User: How does this nanobody sit on its target, a DUF4279 domain-containing protein from Planctomycetia?

Target: MESSYANTDFDLRSSKPFDVLNAELSDACCILHYAESKDGTWSASYEADRLNDSATNDILAFIGVLDRLTEVAKQQLIECTTRDFNVGVNCWDTWGYNIGLSASTVSAVANVGCSISFTLYPMREPDGTPKIDEDGG

Starting nanobody: QVQLVQSGGGLVQAGGSLRLSCAASVRIPRTITMGWYRQAPGKQRELVADITYDGSTNYADSGKGRFTISRDNAKNTVYLQMNRLKPEDTAVYYCHAIRIIHFKIEAWGQGTQVTVSS

A model of the two together, with the target as the first chain:
Amino acid sequence: MESSYANTDFDLRSSKPFDVLNAELSDACCILHYAESKDGTWSASYEADRLNDSATNDILAFIGVLDRLTEVAKQQLIECTTRDFNVGVNCWDTWGYNIGLSASTVSAVANVGCSISFTLYPMREPDGTPKIDEDGG
Amino acid sequence: QVQLVQSGGGLVQAGGSLRLSCAASVRIPRTITMGWYRQAPGKQRELVADITYDGSTNYADSGKGRFTISRDNAKNTVYLQMNRLKPEDTAVYYCHAIRIIHFKIEAWGQGTQVTVSS
């Protein structure tokens, strides 16, 4: 199996609820969750409405949504303690997997006050068996 | 956050047809696989069919050739068309949504009874 780009989620955390921001993001994107944790922090995650074939395209789609937020939603976004594009990779048997972001993409992320992180999903158990059927069942 | 609300089901004579529907409370992410499971009295819950966002389907042998899963992404709804129903298809049918990477999601519908009389 070849390693591959999985998706990019947009992850938020805040010390207070961000209902207006969540409503606008849910309208423009696919909401994964928006909830208060036991410690009183609020978190949410979103997937782009049009899943693209690259991290760059998904990130740029999210940035387009962020640029169109109302002023109230933008204020709630600024108040978040985490504003992160989480790039997912399915890690299979590839020697290496190159995932690059252009300088303009990195600059666009910085300009909206967001970070980039990576989640690497080992797709094999320690005994070498696949965690999911590679044919997708 | 994802909630699944099922409709359809009921009593039908053997040889008849039913269409089950399952609507999601939010737009279904492309990374979610939707499906149907069933559980007859005294038996384990078993897969009936599942479908990916791009339309790839998987069917359990018990319903293959008689059952068709489909999804309407614009309506956030998945369907199970069941034809030529047999008494052994009698079970509670559950809609299922699963996302296994990144932020994992698993949600089940409330269940709907399908009863096939002879």

Model: Every structure and outcome here is computed, and no affinity is measured. Numbering runs sequentially along each chain, without an antibody scheme.

The nanobody uses mainly CDR1 and CDR3. In CDR1, V26, R27, P29, R30 and T31 meet the target around S26 to L32 and E47 to L51. In CDR3, R99 to F103 and I105 lie largely across target strands carrying D9, L32, H33, E47 and Y121. Framework Q1 reaches target H33 and Y34.

User: True or false: R27W, P29V, N58R and I100L together weaken binding.

Model: True, predicted binding is far weaker, with no reliable pose. The substitutions remove R27's salt bridge to target D49, P29's ring against target C30, L32 and E47, and the I100 side chain resting on target I132. Binder N58 has no steady contact to lose. No single substitution can be blamed, and the start remains the running best.

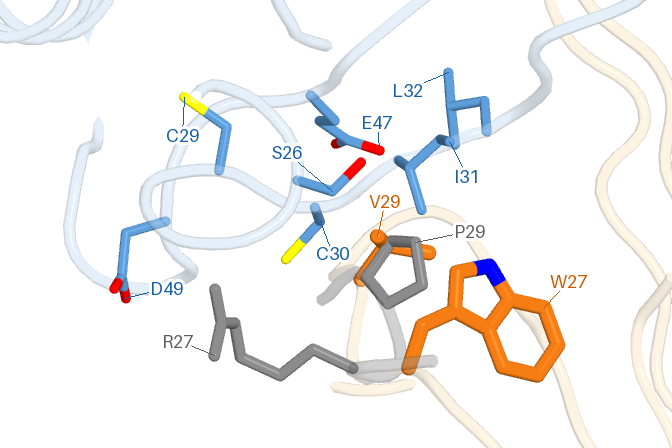
R27W and P29V near target C30, L32, E47 and D49, with old side chains gray, new ones orange and target residues blue. In every panel, a dashed line is a polar contact in that particular model; a bond that most other predictions lack is treated as absent in the text.

User: Is R99G something I'd regret ordering, binding-wise?

Model: Probably; predicted binding gets much worse. R99 in CDR3 forms salt bridges with target D9 and E47 and leans on target L32. Glycine offers neither charge nor reach, which likely explains why the mutant finds no convincing pose.

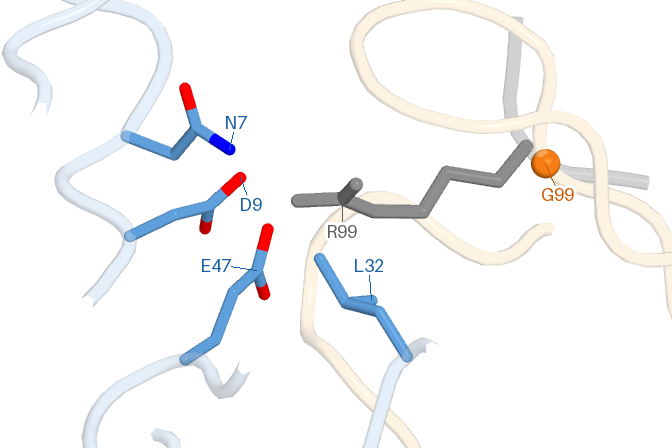
R99G with target N7, D9, L32 and E47.

User: Should I prioritize I101P?

Model: No, predicted binding falls. Proline still rests on target Y121, as the CDR3 isoleucine does, but R27 loses its packing on target C30 and R30 its hydrogen bond to the target L51 backbone. Proline restricts the backbone and may shift how the loops settle.

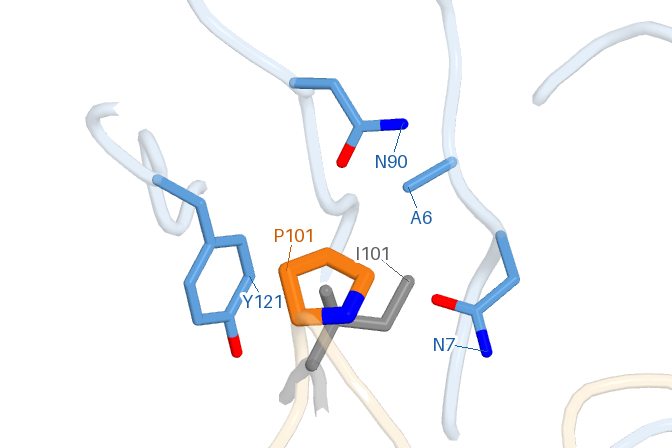
I101P with target N7, N90 and Y121.

User: True or false: combining V26T, I28M, F103L and I105G makes a weaker binder.

Model: True, much weaker in the prediction, and its placement is uncertain. In the running best, V26 lies against target I31, I28 grazes target C30, F103 covers target H33 and S45, and I105 meets target L32. Reduced hydrophobic packing is a plausible cause, but the substitutions' effects can't be separated.

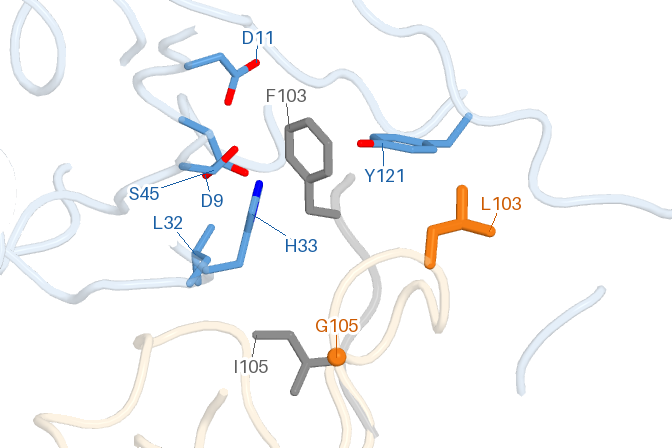
F103L and I105G, laid onto the earlier design's pose, with target L32, H33 and S45.

User: Would I regret ordering H102R?

Model: Not really; predicted binding is about the same. H102 in CDR3 packs on target D9 and hydrogen-bonds to target N86 and Y121. Arginine trades those hydrogen bonds for salt bridges with target D9 and D11. Elsewhere, R30 gains a salt bridge to target D58 while I100 leaves target I132, among other shifts. Gains and losses seem to cancel, and the start stays the running best.

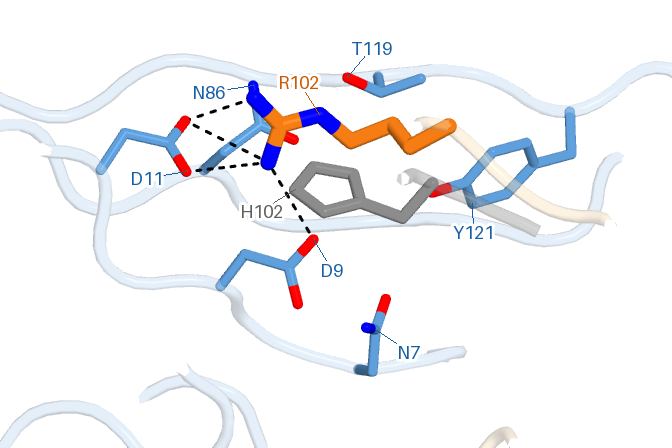
H102R with target D9, D11, N86 and Y121.

User: Does P29H deserve priority?

Model: No, predicted binding drops sharply and no dependable pose emerges. P29 nestles against target C30, L32 and E47. Histidine is larger and more polar, and it lacks the backbone constraint that may hold CDR1 in shape.

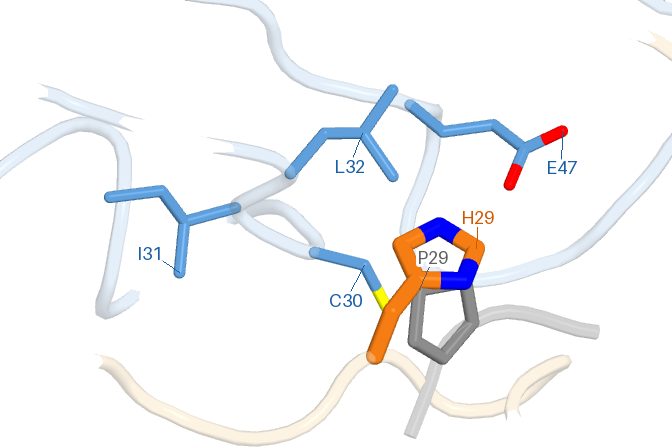
P29H with target C30, L32 and E47.

User: True or false: T31D weakens binding.

Model: True, and the predicted loss is large, leaving no trustworthy pose. T31 in CDR1 packs on target N7 and E47 and hydrogen-bonds to E47. Aspartate probably puts a negative charge beside that glutamate, replacing a hydrogen bond with repulsion.

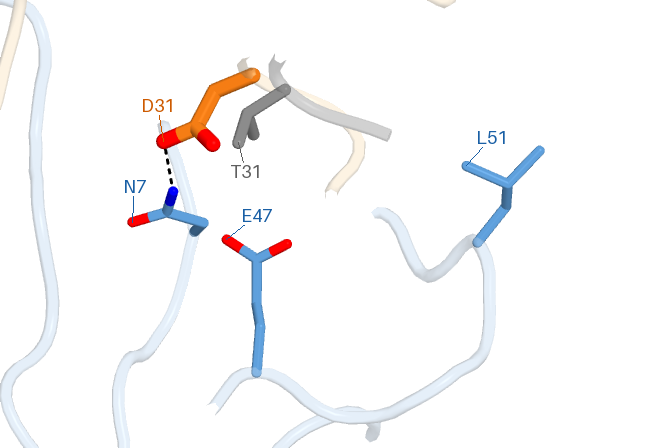
T31D with target N7, E47 and L51.

User: Would I regret a mutant with R27Y, T31R, N58R and F103Q?

Model: Probably; it is predicted to bind far worse, without a settled pose. It gives up R27's salt bridge to target D49, T31's hydroxyl at target E47 and F103's ring against target H33. Binder N58 sits outside the steady interface. An arginine near E47 sounds attractive, but may be too bulky, and this combination can't tell us.

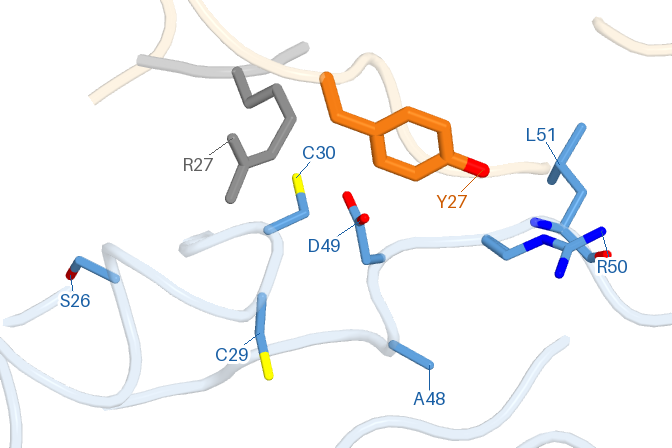
R27Y with target S26, C29, C30 and D49.

User: Should I prioritize P29I?

Model: No, predicted binding falls steeply, and the pose is unreliable. Isoleucine is hydrophobic, yet doesn't stand in for proline against target C30, L32 and E47. Together with P29H, that suggests the site needs proline's compact shape or backbone constraint.

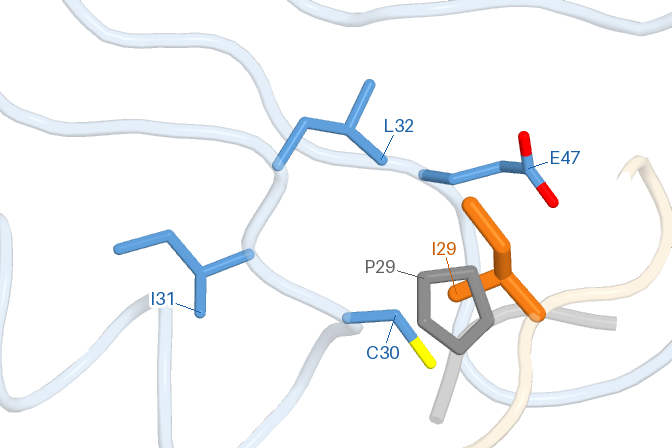
P29I with target C30, I31, L32 and E47.

User: True or false: R27Y alone makes a weaker binder.

Model: True, predicted binding is weaker, with no well-defined pose. Besides pairing with target D49, R27 hydrogen-bonds to the backbone of target S26, D27 and C29, at the end of a helix. Arginine's charged, multi-donor tip suits such a site, and tyrosine's lone hydroxyl probably can't replace it.

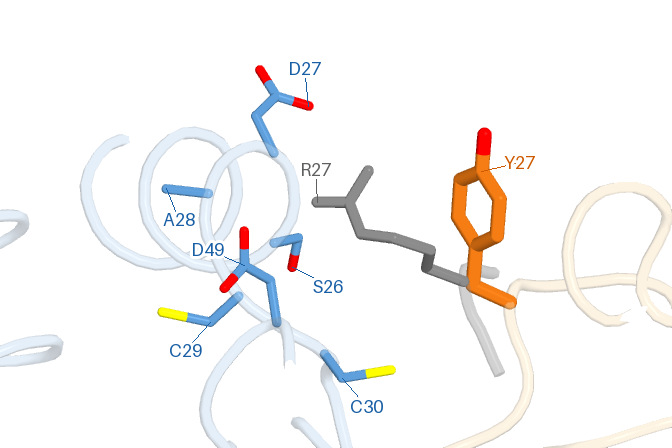
R27Y with target S26, D27, C29 and D49.

User: Is I105V something I'd regret ordering?

Model: Not really; predicted binding hardly moves. Isoleucine in CDR3 packs on target L32, which the shorter valine only brushes. R27's packing on target C30 and R30's bond to the target L51 backbone also go. A slight trim seems tolerable, but it isn't carried forward.

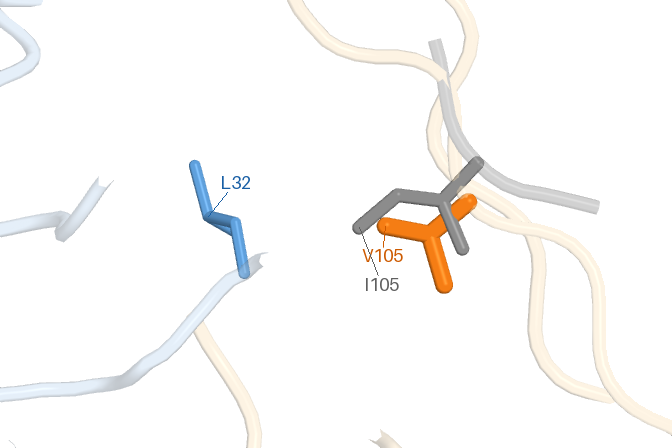
I105V with target L32.

User: Should I put I28V high on my list?

Model: No particular reason; predicted binding is essentially unchanged. Either side chain only skims target C30, so this CDR1 position probably contributes little directly. I100 loses its contact with target I132 at no evident cost. The start is still the running best.

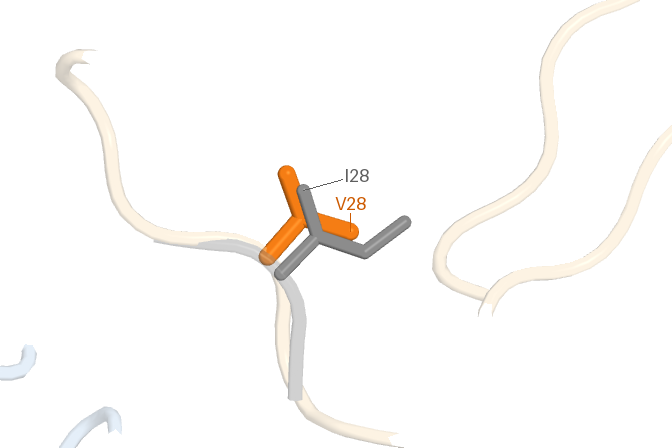
I28V, with no target residue close enough to be drawn.

User: True or false: I100R weakens binding.

Model: False, predicted binding is stronger, and this mutant becomes the running best. Isoleucine packs on target I132, whereas arginine lightly touches target D133 and E134. H102 gains packing on target N7 and hydrogen bonds to the backbone of target N86 and G88, while R30 loses its bond to target L51. Positive charge may suit this acidic stretch, though no salt bridge forms here, and the gain could come from CDR3 resettling.

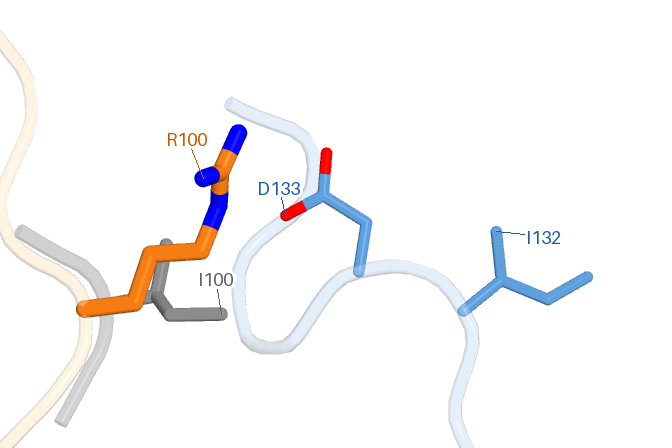
I100R with target I132 and D133.

User: With I100R in place, would I regret adding T31D?

Model: Probably; predicted binding is far worse, and again no credible pose appears. In the running best, T31 hydrogen-bonds to target E47 through both side chain and backbone. The likely repulsion between aspartate and E47 remains, and I100R doesn't offset the loss.

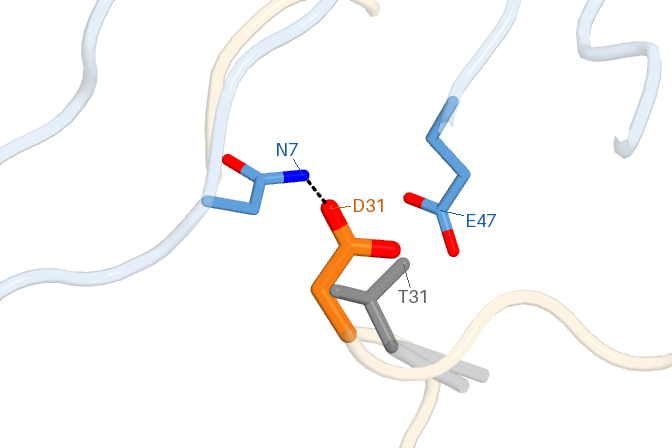
T31D with target N7 and E47.

User: Should I prioritize H102G?

Model: Yes, predicted binding rises, and H102G joins I100R in the running best. Glycine gives up histidine's side-chain contacts with target N7, D9, N86, G88 and Y121, keeping the backbone hydrogen bond to Y121. Meanwhile R100 gains a salt bridge to target D135, and I101 packs on target N7. A smaller, more flexible residue may let its neighbors fit better. Since arginine is also tolerated, histidine's own contacts look dispensable.

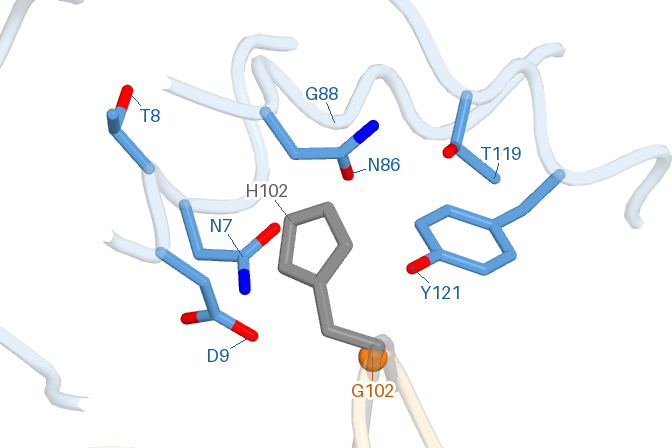
H102G with target N7, D9, N86 and Y121.

User: True or false: adding I32L, S56N, I101V and F103Y makes a weaker binder.

Model: False, the prediction is stronger binding, and the running best takes all four. Binder positions 32 and 56 make no steady target contact before or after. V101 keeps isoleucine's packing on target N7 and Y121. Y103 keeps phenylalanine's packing on target L32 and H33, and its backbone gains a hydrogen bond to target D9, although R100 loses target D135. The new bond may help, but no substitution can be credited alone.

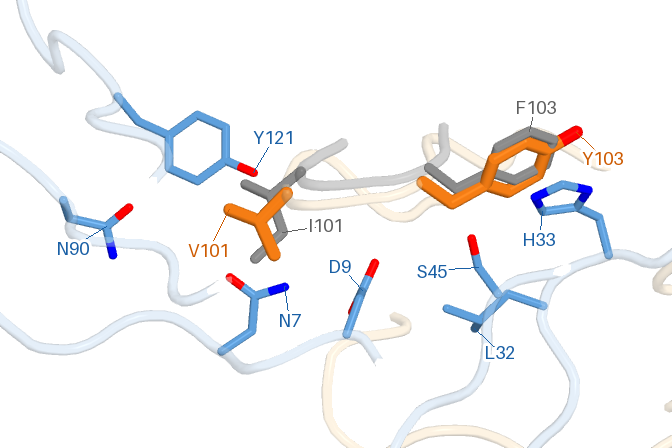
F103Y and I101V with target N7, D9, L32, H33 and Y121.

User: Would I regret ordering E106D on top of that?

Model: Probably; predicted binding is much worse, so it isn't kept. Neither acid at this CDR3 position contacts the target steadily. However, binder K104 now forms salt bridges with target D9 and D11 and packs on target L32. Y103 loses its bond to D9 and its packing on L32, and V101 leaves target N7. The shorter side chain may rearrange the loop, with the new salt bridges failing to compensate.

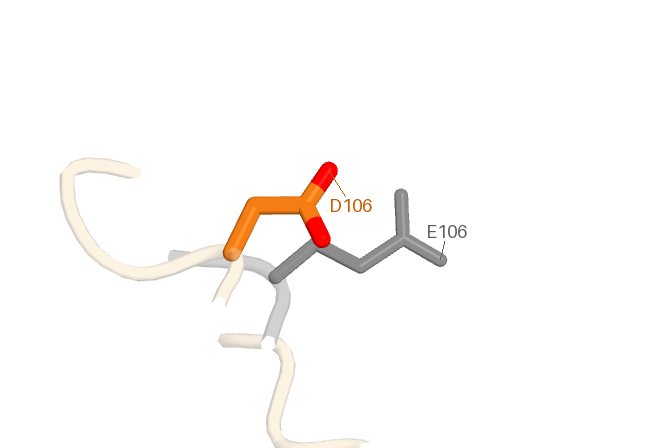
E106D, with no target residue close enough to be drawn.

User: Which design is best overall?

Model: The one carrying I32L, S56N, I100R, I101V, H102G and F103Y. Its modelled interface is confident, and it is predicted to bind far better than the start.

Final nanobody: QVQLVQSGGGLVQAGGSLRLSCAASVRIPRTLTMGWYRQAPGKQRELVADITYDGNTNYADSGKGRFTISRDNAKNTVYLQMNRLKPEDTAVYYCHAIRRVGYKIEAWGQGTQVTVSS

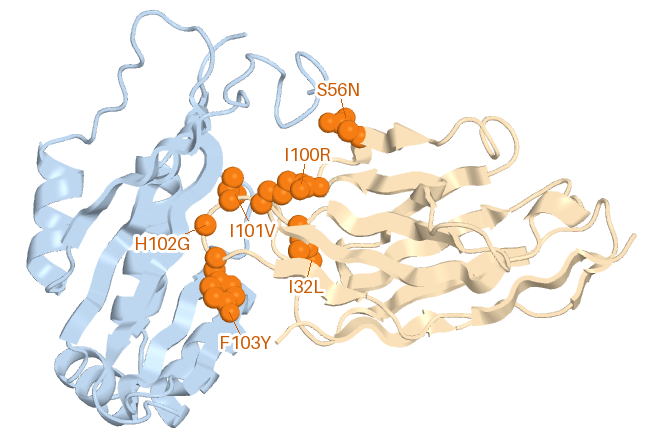
The whole final complex, with the target pale blue, the binder pale orange and side chains that differ from the start as orange spheres.

User: What does this target want from a binder?

Model: The predictions favor well-placed positive charge against its acidic surface: binder R27 at target D49 and the nearby backbone, and R99 between target D9 and E47. R30 also pairs with target D58 in the final design, though it isn't tested. CDR1 does best with proline at 29 and with threonine at 31, hydrogen-bonding to target E47.

In CDR3, the predictions favor arginine at 100 and glycine at 102, whose backbone bonds to target Y121. The best design also has a branched hydrophobic residue at 101 against target N7 and Y121, an aromatic ring at 103 against target L32 and H33, and isoleucine at 105 on L32, where valine is tolerated in the starting design.

They argue against tyrosine at 27, histidine or isoleucine at 29, aspartate at 31, glycine at 99, proline at 101 and shortening E106. Extra salt bridges don't guarantee better predicted binding, and a residue with no steady target contact can still matter, probably by shaping its loop.